# Substitutions in a minibinder against a Schumannella DUF4429 protein

The target was a DUF4429 domain-containing protein from Schumannella, and the sequence used may be a single domain of it.

Target sequence: MSYTEFTLAGDHQHAMNVVGSTIVGLGFRAQIQPDGEHRFSRGDLQSSVMVGGIAGSRFYVEFDVLFGTDAAGNLTARIQRGSRSLFKGGRLGVGQADDAFEQIVNAVGAATTQAGIYLGATAE

Starting minibinder, 70 residues: QRIVTKKEFKKNLERFLKSFRGYLKSQLKEHFPDASDEEIKELLEEIMKRFRKRMNKRQEKRYEEYLKAQ

Here is the predicted structure of the unmutated complex.
């Protein structure tokens, strides 16, 4: 449900690379979805399958990034929790997803600011 | 204080789609290093078809919101 959408100036490919490389640098793997969304994930899905609250060796978390553009032609990057994150990793996995979401948003904001392309962000 | 026209808005969307295609192609090659150029092209075209449809719909709504904010 919650998301953060960044608006970024300059060359579109450069802006997408800054966003993507920042998230990969935090240890996430990128996966391209059939409809063009980029799914970023961290952790081991097989180890996260538990009943009764026992966690595996790693917690699985995932997010989606949707790139677009606004009326002025800036690059937009919407970062949101994945539609399927509701059942990943039980209660501990939910906490890991919340922490990871905040980590990504803060890192992308910092990286795009350092790159001189950050124009703003909106959140829900 | 200049208002972006619908024609300019569509031109910006097409420029973005071209940039996204280039970015996506490089990402697909990185994720599927053993795939042939033809396999990458086919997958790229399938994704771009769906993505373009999604972006056209999303950008229509976004342009309407842009005009209301003026």

The site combined a target helix bearing His12, Met16 and Asn17 with strands that included Glu5, Ala30 to Gln33, Gly36 to His38 and Leu66 to Asp70, plus adjoining loops. The binder met it mainly with two helices. No experiments informed this work, so all structures and binding effects are computed predictions.

Each variant was built on and compared with the reference, the best design at that point.

## The helix faces and the edges of the site

The first variant was F16H+D37P. Binder Phe16, in helix 1, lay against target His12, Phe67, Gly68, Thr69 and Leu75, while Asp37, in helix 2, had no steady target contact. Predicted affinity was essentially unchanged, and the starting design remained the reference. The new histidine gave up target Leu75 but hydrogen-bonded to His12 and the Phe67 backbone, and the proline stayed clear of the target. Polar bonds may have offset the loss of hydrophobic surface.

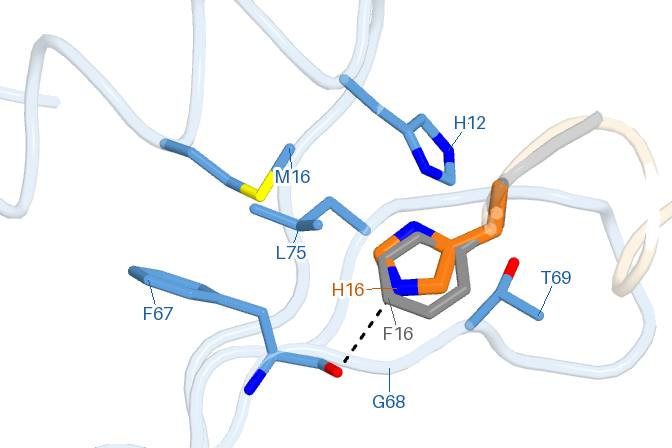
F16H, with the old side chain in gray, the new one in orange, and target residues including His12, Phe67, Thr69 and Leu75 in blue. Dashes in these pictures mark polar contacts in a single prediction; only those that persist from model to model count as bonds in the text.

R62E reversed a charge in helix 2, where binder Arg62 formed a salt bridge with target Glu5, hydrogen-bonded to the Thr69 backbone and sat near the like-charged Arg78. The variant scored level with the reference and was set aside. The glutamate only grazed target Thr69. Relief from repulsion by Arg78 may have balanced the lost bonds.

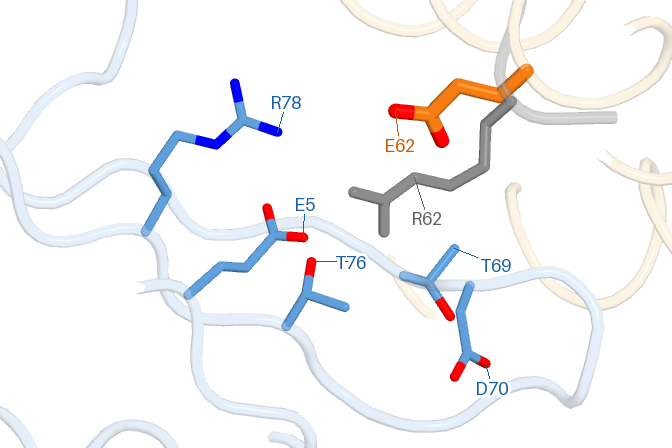
R62E beside target Glu5, Thr69 and Arg78.

L28T shortened a helix 1 leucine that rested on target Ile32. Predicted affinity held steady, and the substitution was not kept. Threonine made no lasting target contact, suggesting that this hydrophobic touch was dispensable.

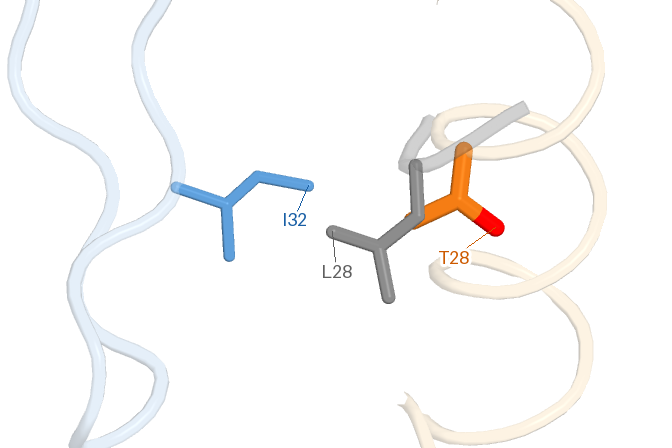
L28T and target Ile32.

In helix 2, R58K replaced an arginine that paired with target Glu5, leaned on Leu66 and lay close to Arg78. The score did not separate the variant from the reference, which stood. Lysine retained the charge but lost the salt bridge and only brushed target Leu66, so that ion pair probably contributed little overall.

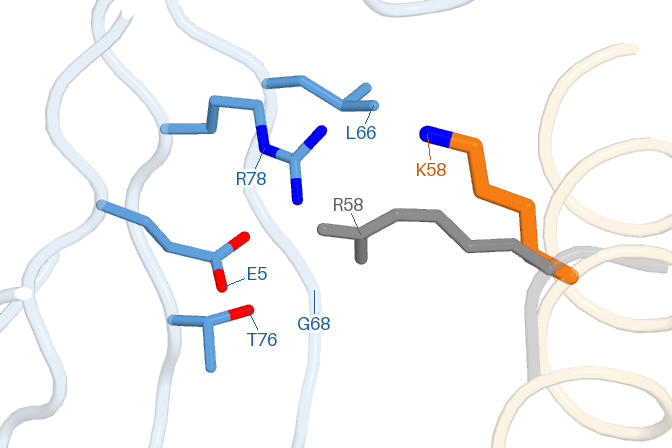
R58K near target Glu5, Leu66 and Arg78.

H31W+R50F introduced an aromatic side chain into each helix. Binder His31 had touched target Ala30 and hydrogen-bonded to its backbone, whereas Arg50 had skimmed Pro34 and Asp35. This variant was inferior by the score and was dropped. Tryptophan spread over target Ala30, Gln31 and Ile32 without the hydrogen bond, and phenylalanine remained marginal. Binder Leu28 also lost contact with target Ile32. The missing bond or a poorly buried phenylalanine could explain the decline, but neither substitution was tested alone.

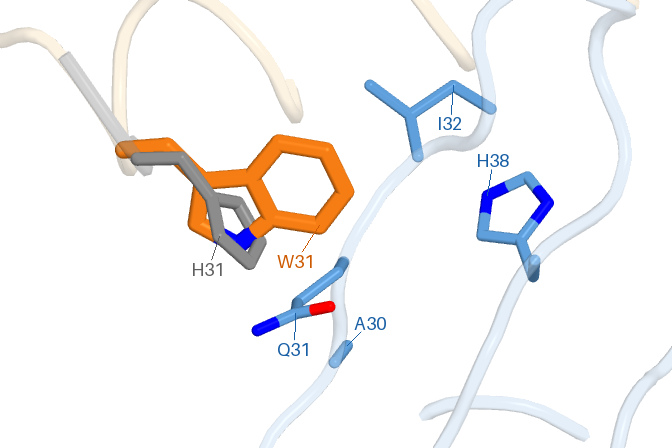
H31W alongside target Ala30, Gln31 and Ile32.

N12I changed a helix 1 asparagine that hydrogen-bonded to the backbone of target Ala71 and touched Gly73. Predicted affinity stayed about the same, leaving the reference in place. Isoleucine settled against target Thr69 instead, and binder Phe9 lost contact with target Asp70. Nonpolar contact apparently served about as well as the hydrogen bond.

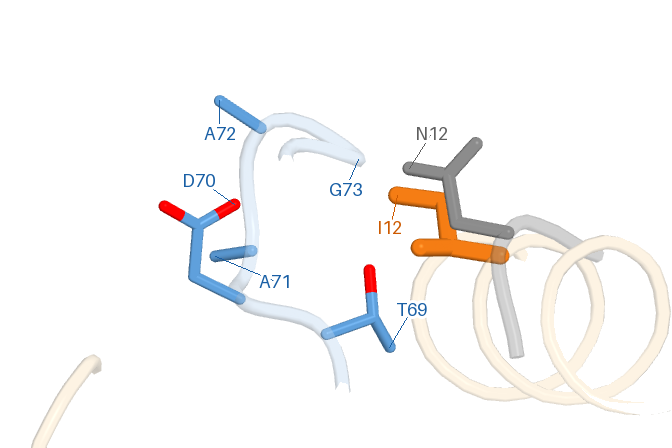
N12I near target Thr69, Ala71 and Gly73.

## Around target Met16, His38 and the neighboring strands

Y23R+R62H altered binder Tyr23, which lay across target Met16, Asn17, His38 and Phe67, together with Arg62, the partner of target Glu5 and Thr69. Predicted affinity fell sharply, and the pair was discarded. Arginine at 23 kept target Met16 and hydrogen-bonded to Asn17 but left His38 and Phe67, while histidine at 62 scarcely reached Thr69. Since R62E had been tolerated, loss of the tyrosine ring was the likelier cause, although this variant did not isolate it.

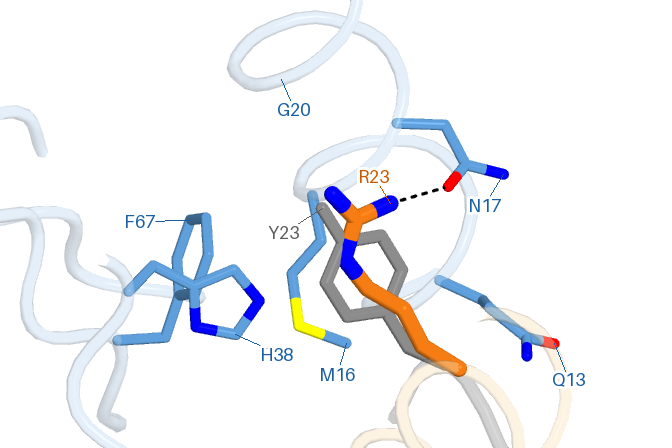
Y23R among target Met16, Asn17, His38 and Phe67.

F20Y added a hydroxyl to a helix 1 ring that sat against target Gly36, His38 and Phe67. The variant was superior by the score and became the reference. Tyrosine stayed against target His38 and Phe67, reached Met16, and hydrogen-bonded to His38 and the Gly36 backbone. The likely advantage was that the hydroxyl found polar partners while the ring kept its aromatic neighbors.

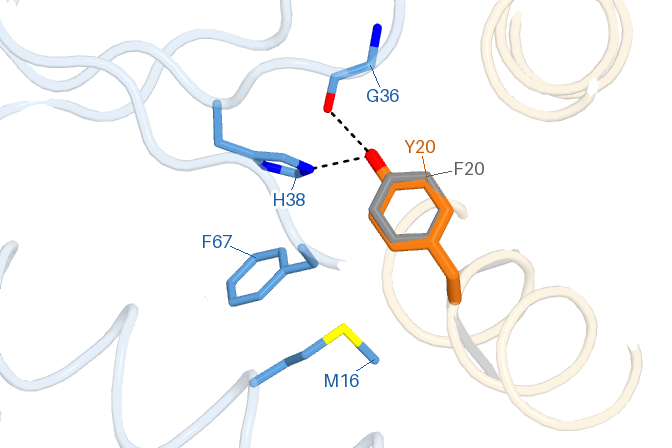
F20Y with target Met16, Gly36, His38 and Phe67.

L24M+R54Y was built on this Tyr20 design. Binder Leu24 touched target Ile32, and Arg54, in helix 2, formed salt bridges with target Asp35 and Glu37 beside Leu66. Predicted affinity fell, so neither substitution was retained. Methionine still met target Ile32, but the new tyrosine kept only Leu66. Binder Tyr20 also lost its hold on target His38, which bonded to binder Tyr23 instead. Removing a positive charge from an acidic patch was a plausible cause, though the methionine could have contributed.

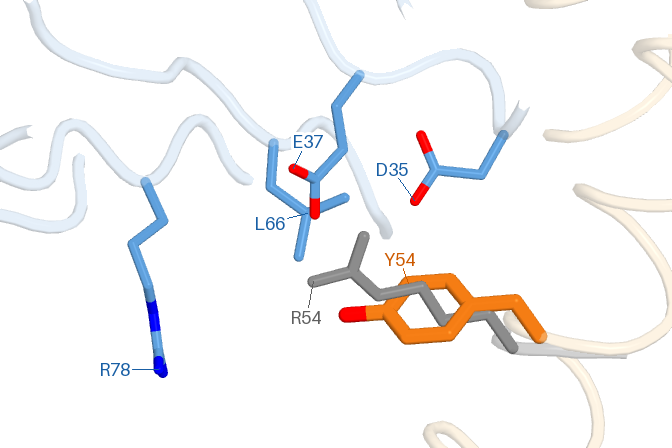
R54Y near target Asp35, Glu37 and Leu66.

## Along target His12 and the Phe67 to Gly73 stretch

R15Y+R58Q removed two binder arginines: Arg15 in helix 1 hydrogen-bonded to the backbone of target Gly73, and Arg58 engaged target Glu5 and Leu66. The result was a near tie by the score, and the reference was kept. Tyrosine lay against target His12, glutamine just grazed Leu66, and binder Leu13 gained contact with target Thr69. As with R58K, the salt bridge from position 58 seemed expendable.

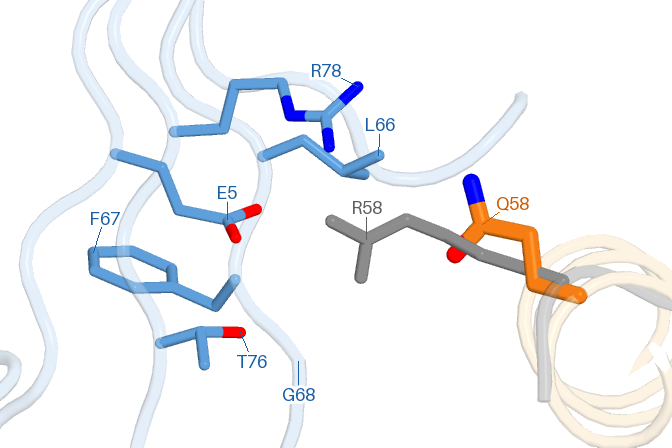
R58Q near target Glu5, Leu66 and Arg78.

R15M changed only the binder arginine that bonded to target Gly73. Predicted affinity showed no clear movement, and methionine was not adopted. It made only a faint contact with target His12, which suggested that the original hydrogen bond was worth little.

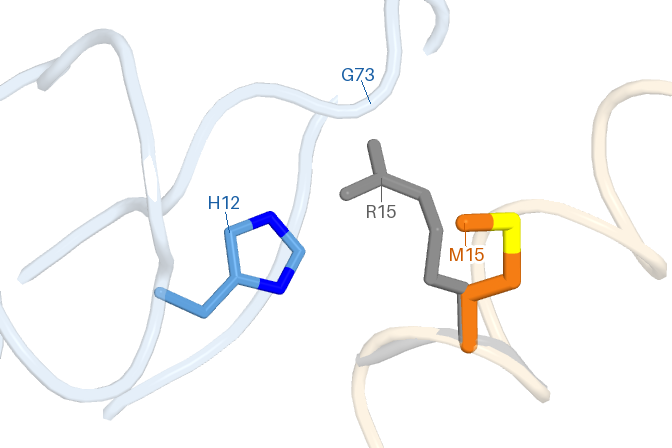
R15M with target His12 and Gly73.

F16I+Y20L exchanged two helix 1 rings for aliphatic side chains. Binder Phe16 had covered target His12, Phe67 to Thr69 and Leu75, and Tyr20 had touched Met16 and Phe67 while bonding to Gly36 and His38. The variant was far inferior by the score and was abandoned. Isoleucine lost target Phe67, and leucine retained only Met16, with no hydrogen bonds. Binder Tyr23 also came away from target Phe67. Stripping the rings from around that residue probably undermined the center of the interface, but the cost could not be divided between the substitutions.

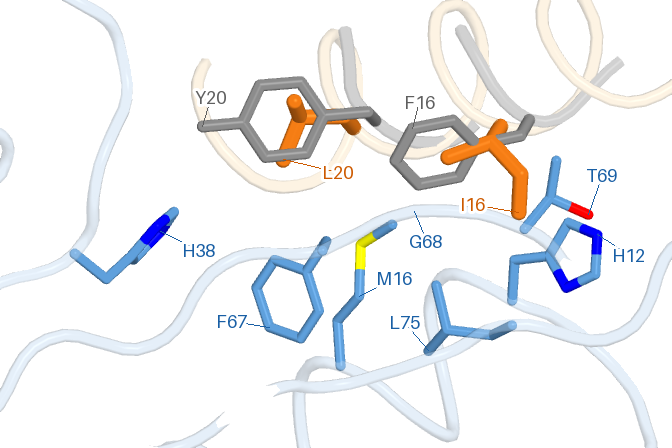
F16I+Y20L among target His12, Met16, His38, Phe67 and Thr69.

F9I replaced a ring early in helix 1 that rested on target Asp70 and Ala71. Predicted affinity was comparable, and the reference did not change. Isoleucine kept only target Ala71, so a ring appeared unnecessary at this edge.

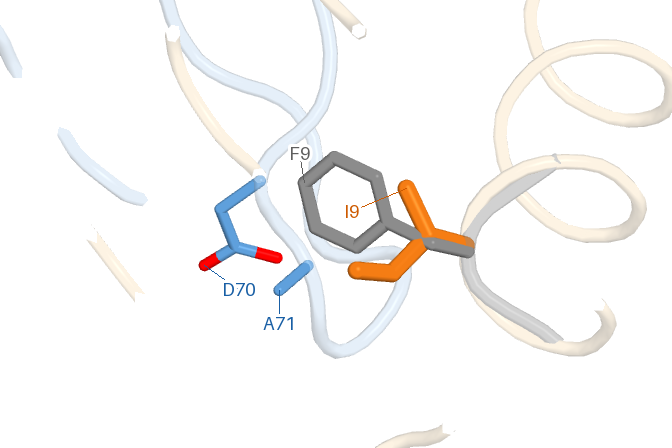
F9I beside target Asp70 and Ala71.

F16Y added a hydroxyl to the binder ring lying among target His12, Phe67, Gly68, Thr69 and Leu75. Predicted affinity fell steeply, and the variant was set aside. Tyrosine kept those neighbors and added target Met16 but made no hydrogen bond to the target. Meanwhile, binder Tyr20 and Tyr23 both lost target Phe67. The longer side chain may have displaced the neighboring rings while leaving its hydroxyl without a partner, unlike the same substitution at position 20.

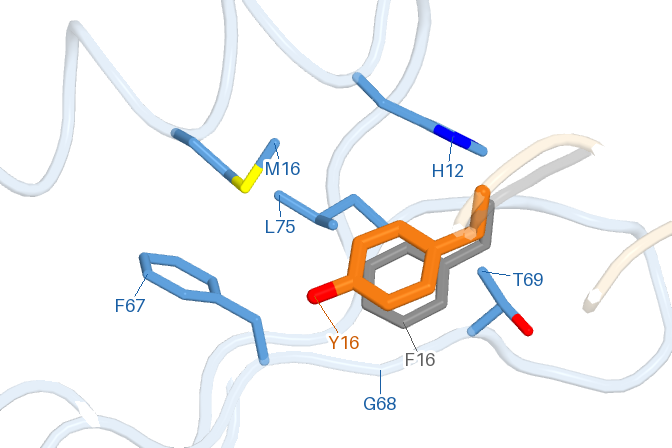
F16Y with target His12, Met16, Phe67, Thr69 and Leu75.

## Helix 2 and the adjacent helix 1 face

R62Y again removed the binder arginine that bonded to target Glu5 and the Thr69 backbone. The score was much the same, and arginine stayed in the reference. Tyrosine hydrogen-bonded to target Arg78 instead. Together with R62E, this suggested that position 62 had no strict charge requirement.

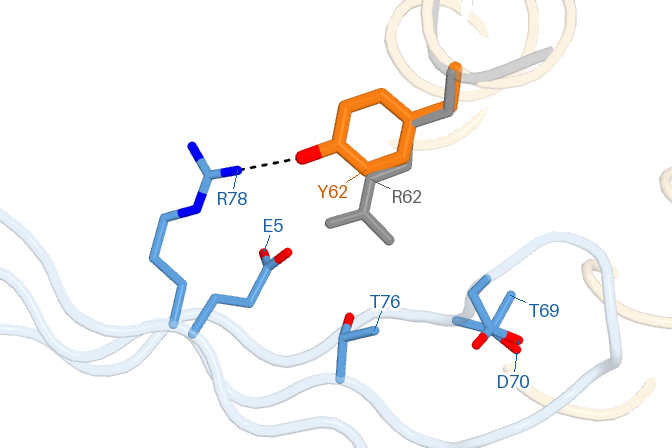
R62Y near target Glu5, Thr69 and Arg78.

F16H+Q59M changed binder Phe16, with its contacts to target His12, Phe67 to Thr69 and Leu75, and Gln59 in helix 2, which hydrogen-bonded to the target Thr69 backbone. Predicted affinity rose, and this variant became the reference, with Tyr20 retained. Histidine again bonded to target His12 and the Phe67 backbone, while methionine made no steady target contact. Binder Arg58 now bonded to the target Thr69 backbone, binder Phe9 and Leu13 closed against that threonine, and binder Arg15 lost its bond to target Gly73. A better fit around Thr69 may explain the gain. F16H had made no clear difference alongside D37P in the Phe20 design, and Q59M was never tested alone, so neither could take sole credit.

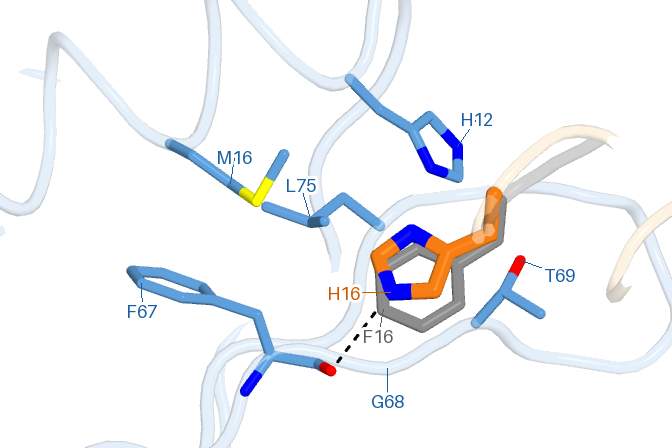
F16H with target His12, Phe67, Gly68, Thr69 and Leu75.

F51H placed a more polar ring in helix 2, where binder Phe51 lay over target Gly36. The variant proved inferior by the score and was not carried forward. Histidine still touched target Gly36, but binder His16 lost its bond to the target Phe67 backbone, and binder Arg58 lost its bonds to target Thr69 and Thr76. The larger, nonpolar ring may have seated the helices better, although the local contact did not explain these more distant losses.

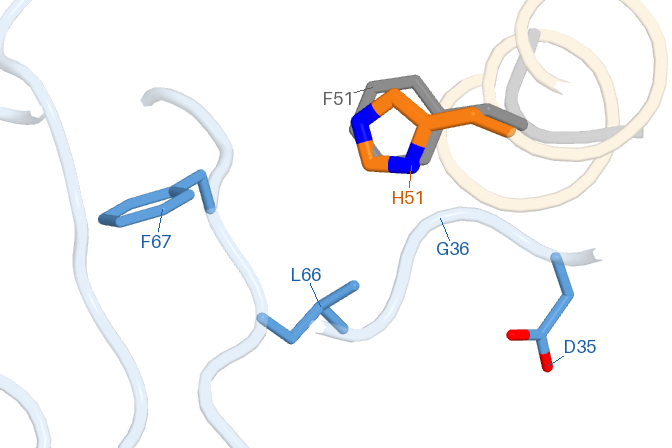
F51H near target Asp35, Gly36, Leu66 and Phe67.

## What the target asked of a binder

The best design carried F16H+F20Y+Q59M. It was far superior to the starting design by the score, and its interface was predicted with confidence.

Final sequence: QRIVTKKEFKKNLERHLKSYRGYLKSQLKEHFPDASDEEIKELLEEIMKRFRKRMNKRMEKRYEEYLKAQ

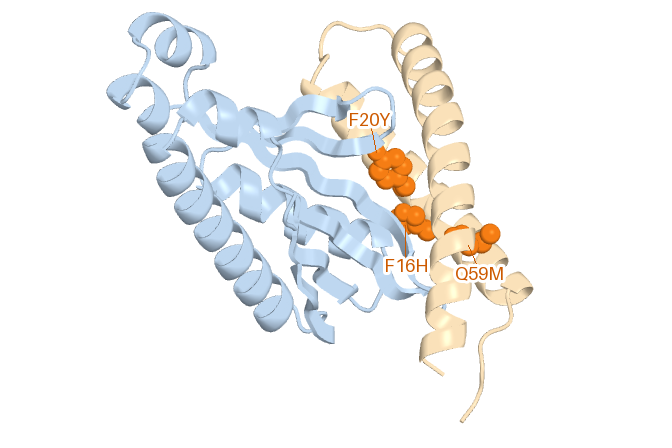
The final complex, with the target in pale blue, the binder in pale orange, and side chains that differ from the start as orange spheres.

The predictions favored rings at binder positions 16, 20 and 23, gathered around target Phe67. Position 20 preferred tyrosine, whose hydroxyl could reach target His38 and the Gly36 backbone, the only gain traced to a single substitution. Position 16 accepted phenylalanine or histidine, with histidine and Met59 together in the best design. Tyrosine at 23 appeared worth keeping.

Around this center, the predictions favored phenylalanine at binder position 51 over target Gly36. Less directly, paired substitutions supported arginine at 54 facing target Asp35 and Glu37, and histidine at 31 bonding to the target Ala30 backbone. Binder positions 9, 12, 15, 28, 58 and 62 tolerated changes without clear gain, although Arg58 was not retested after it acquired new hydrogen bonds.

The changes to avoid, on these predictions, were tyrosine at binder position 16, histidine at 51, aliphatic side chains at 16 and 20 together, and probably arginine at 23. Every large fall in predicted affinity came with the loss of ring contacts to target Phe67.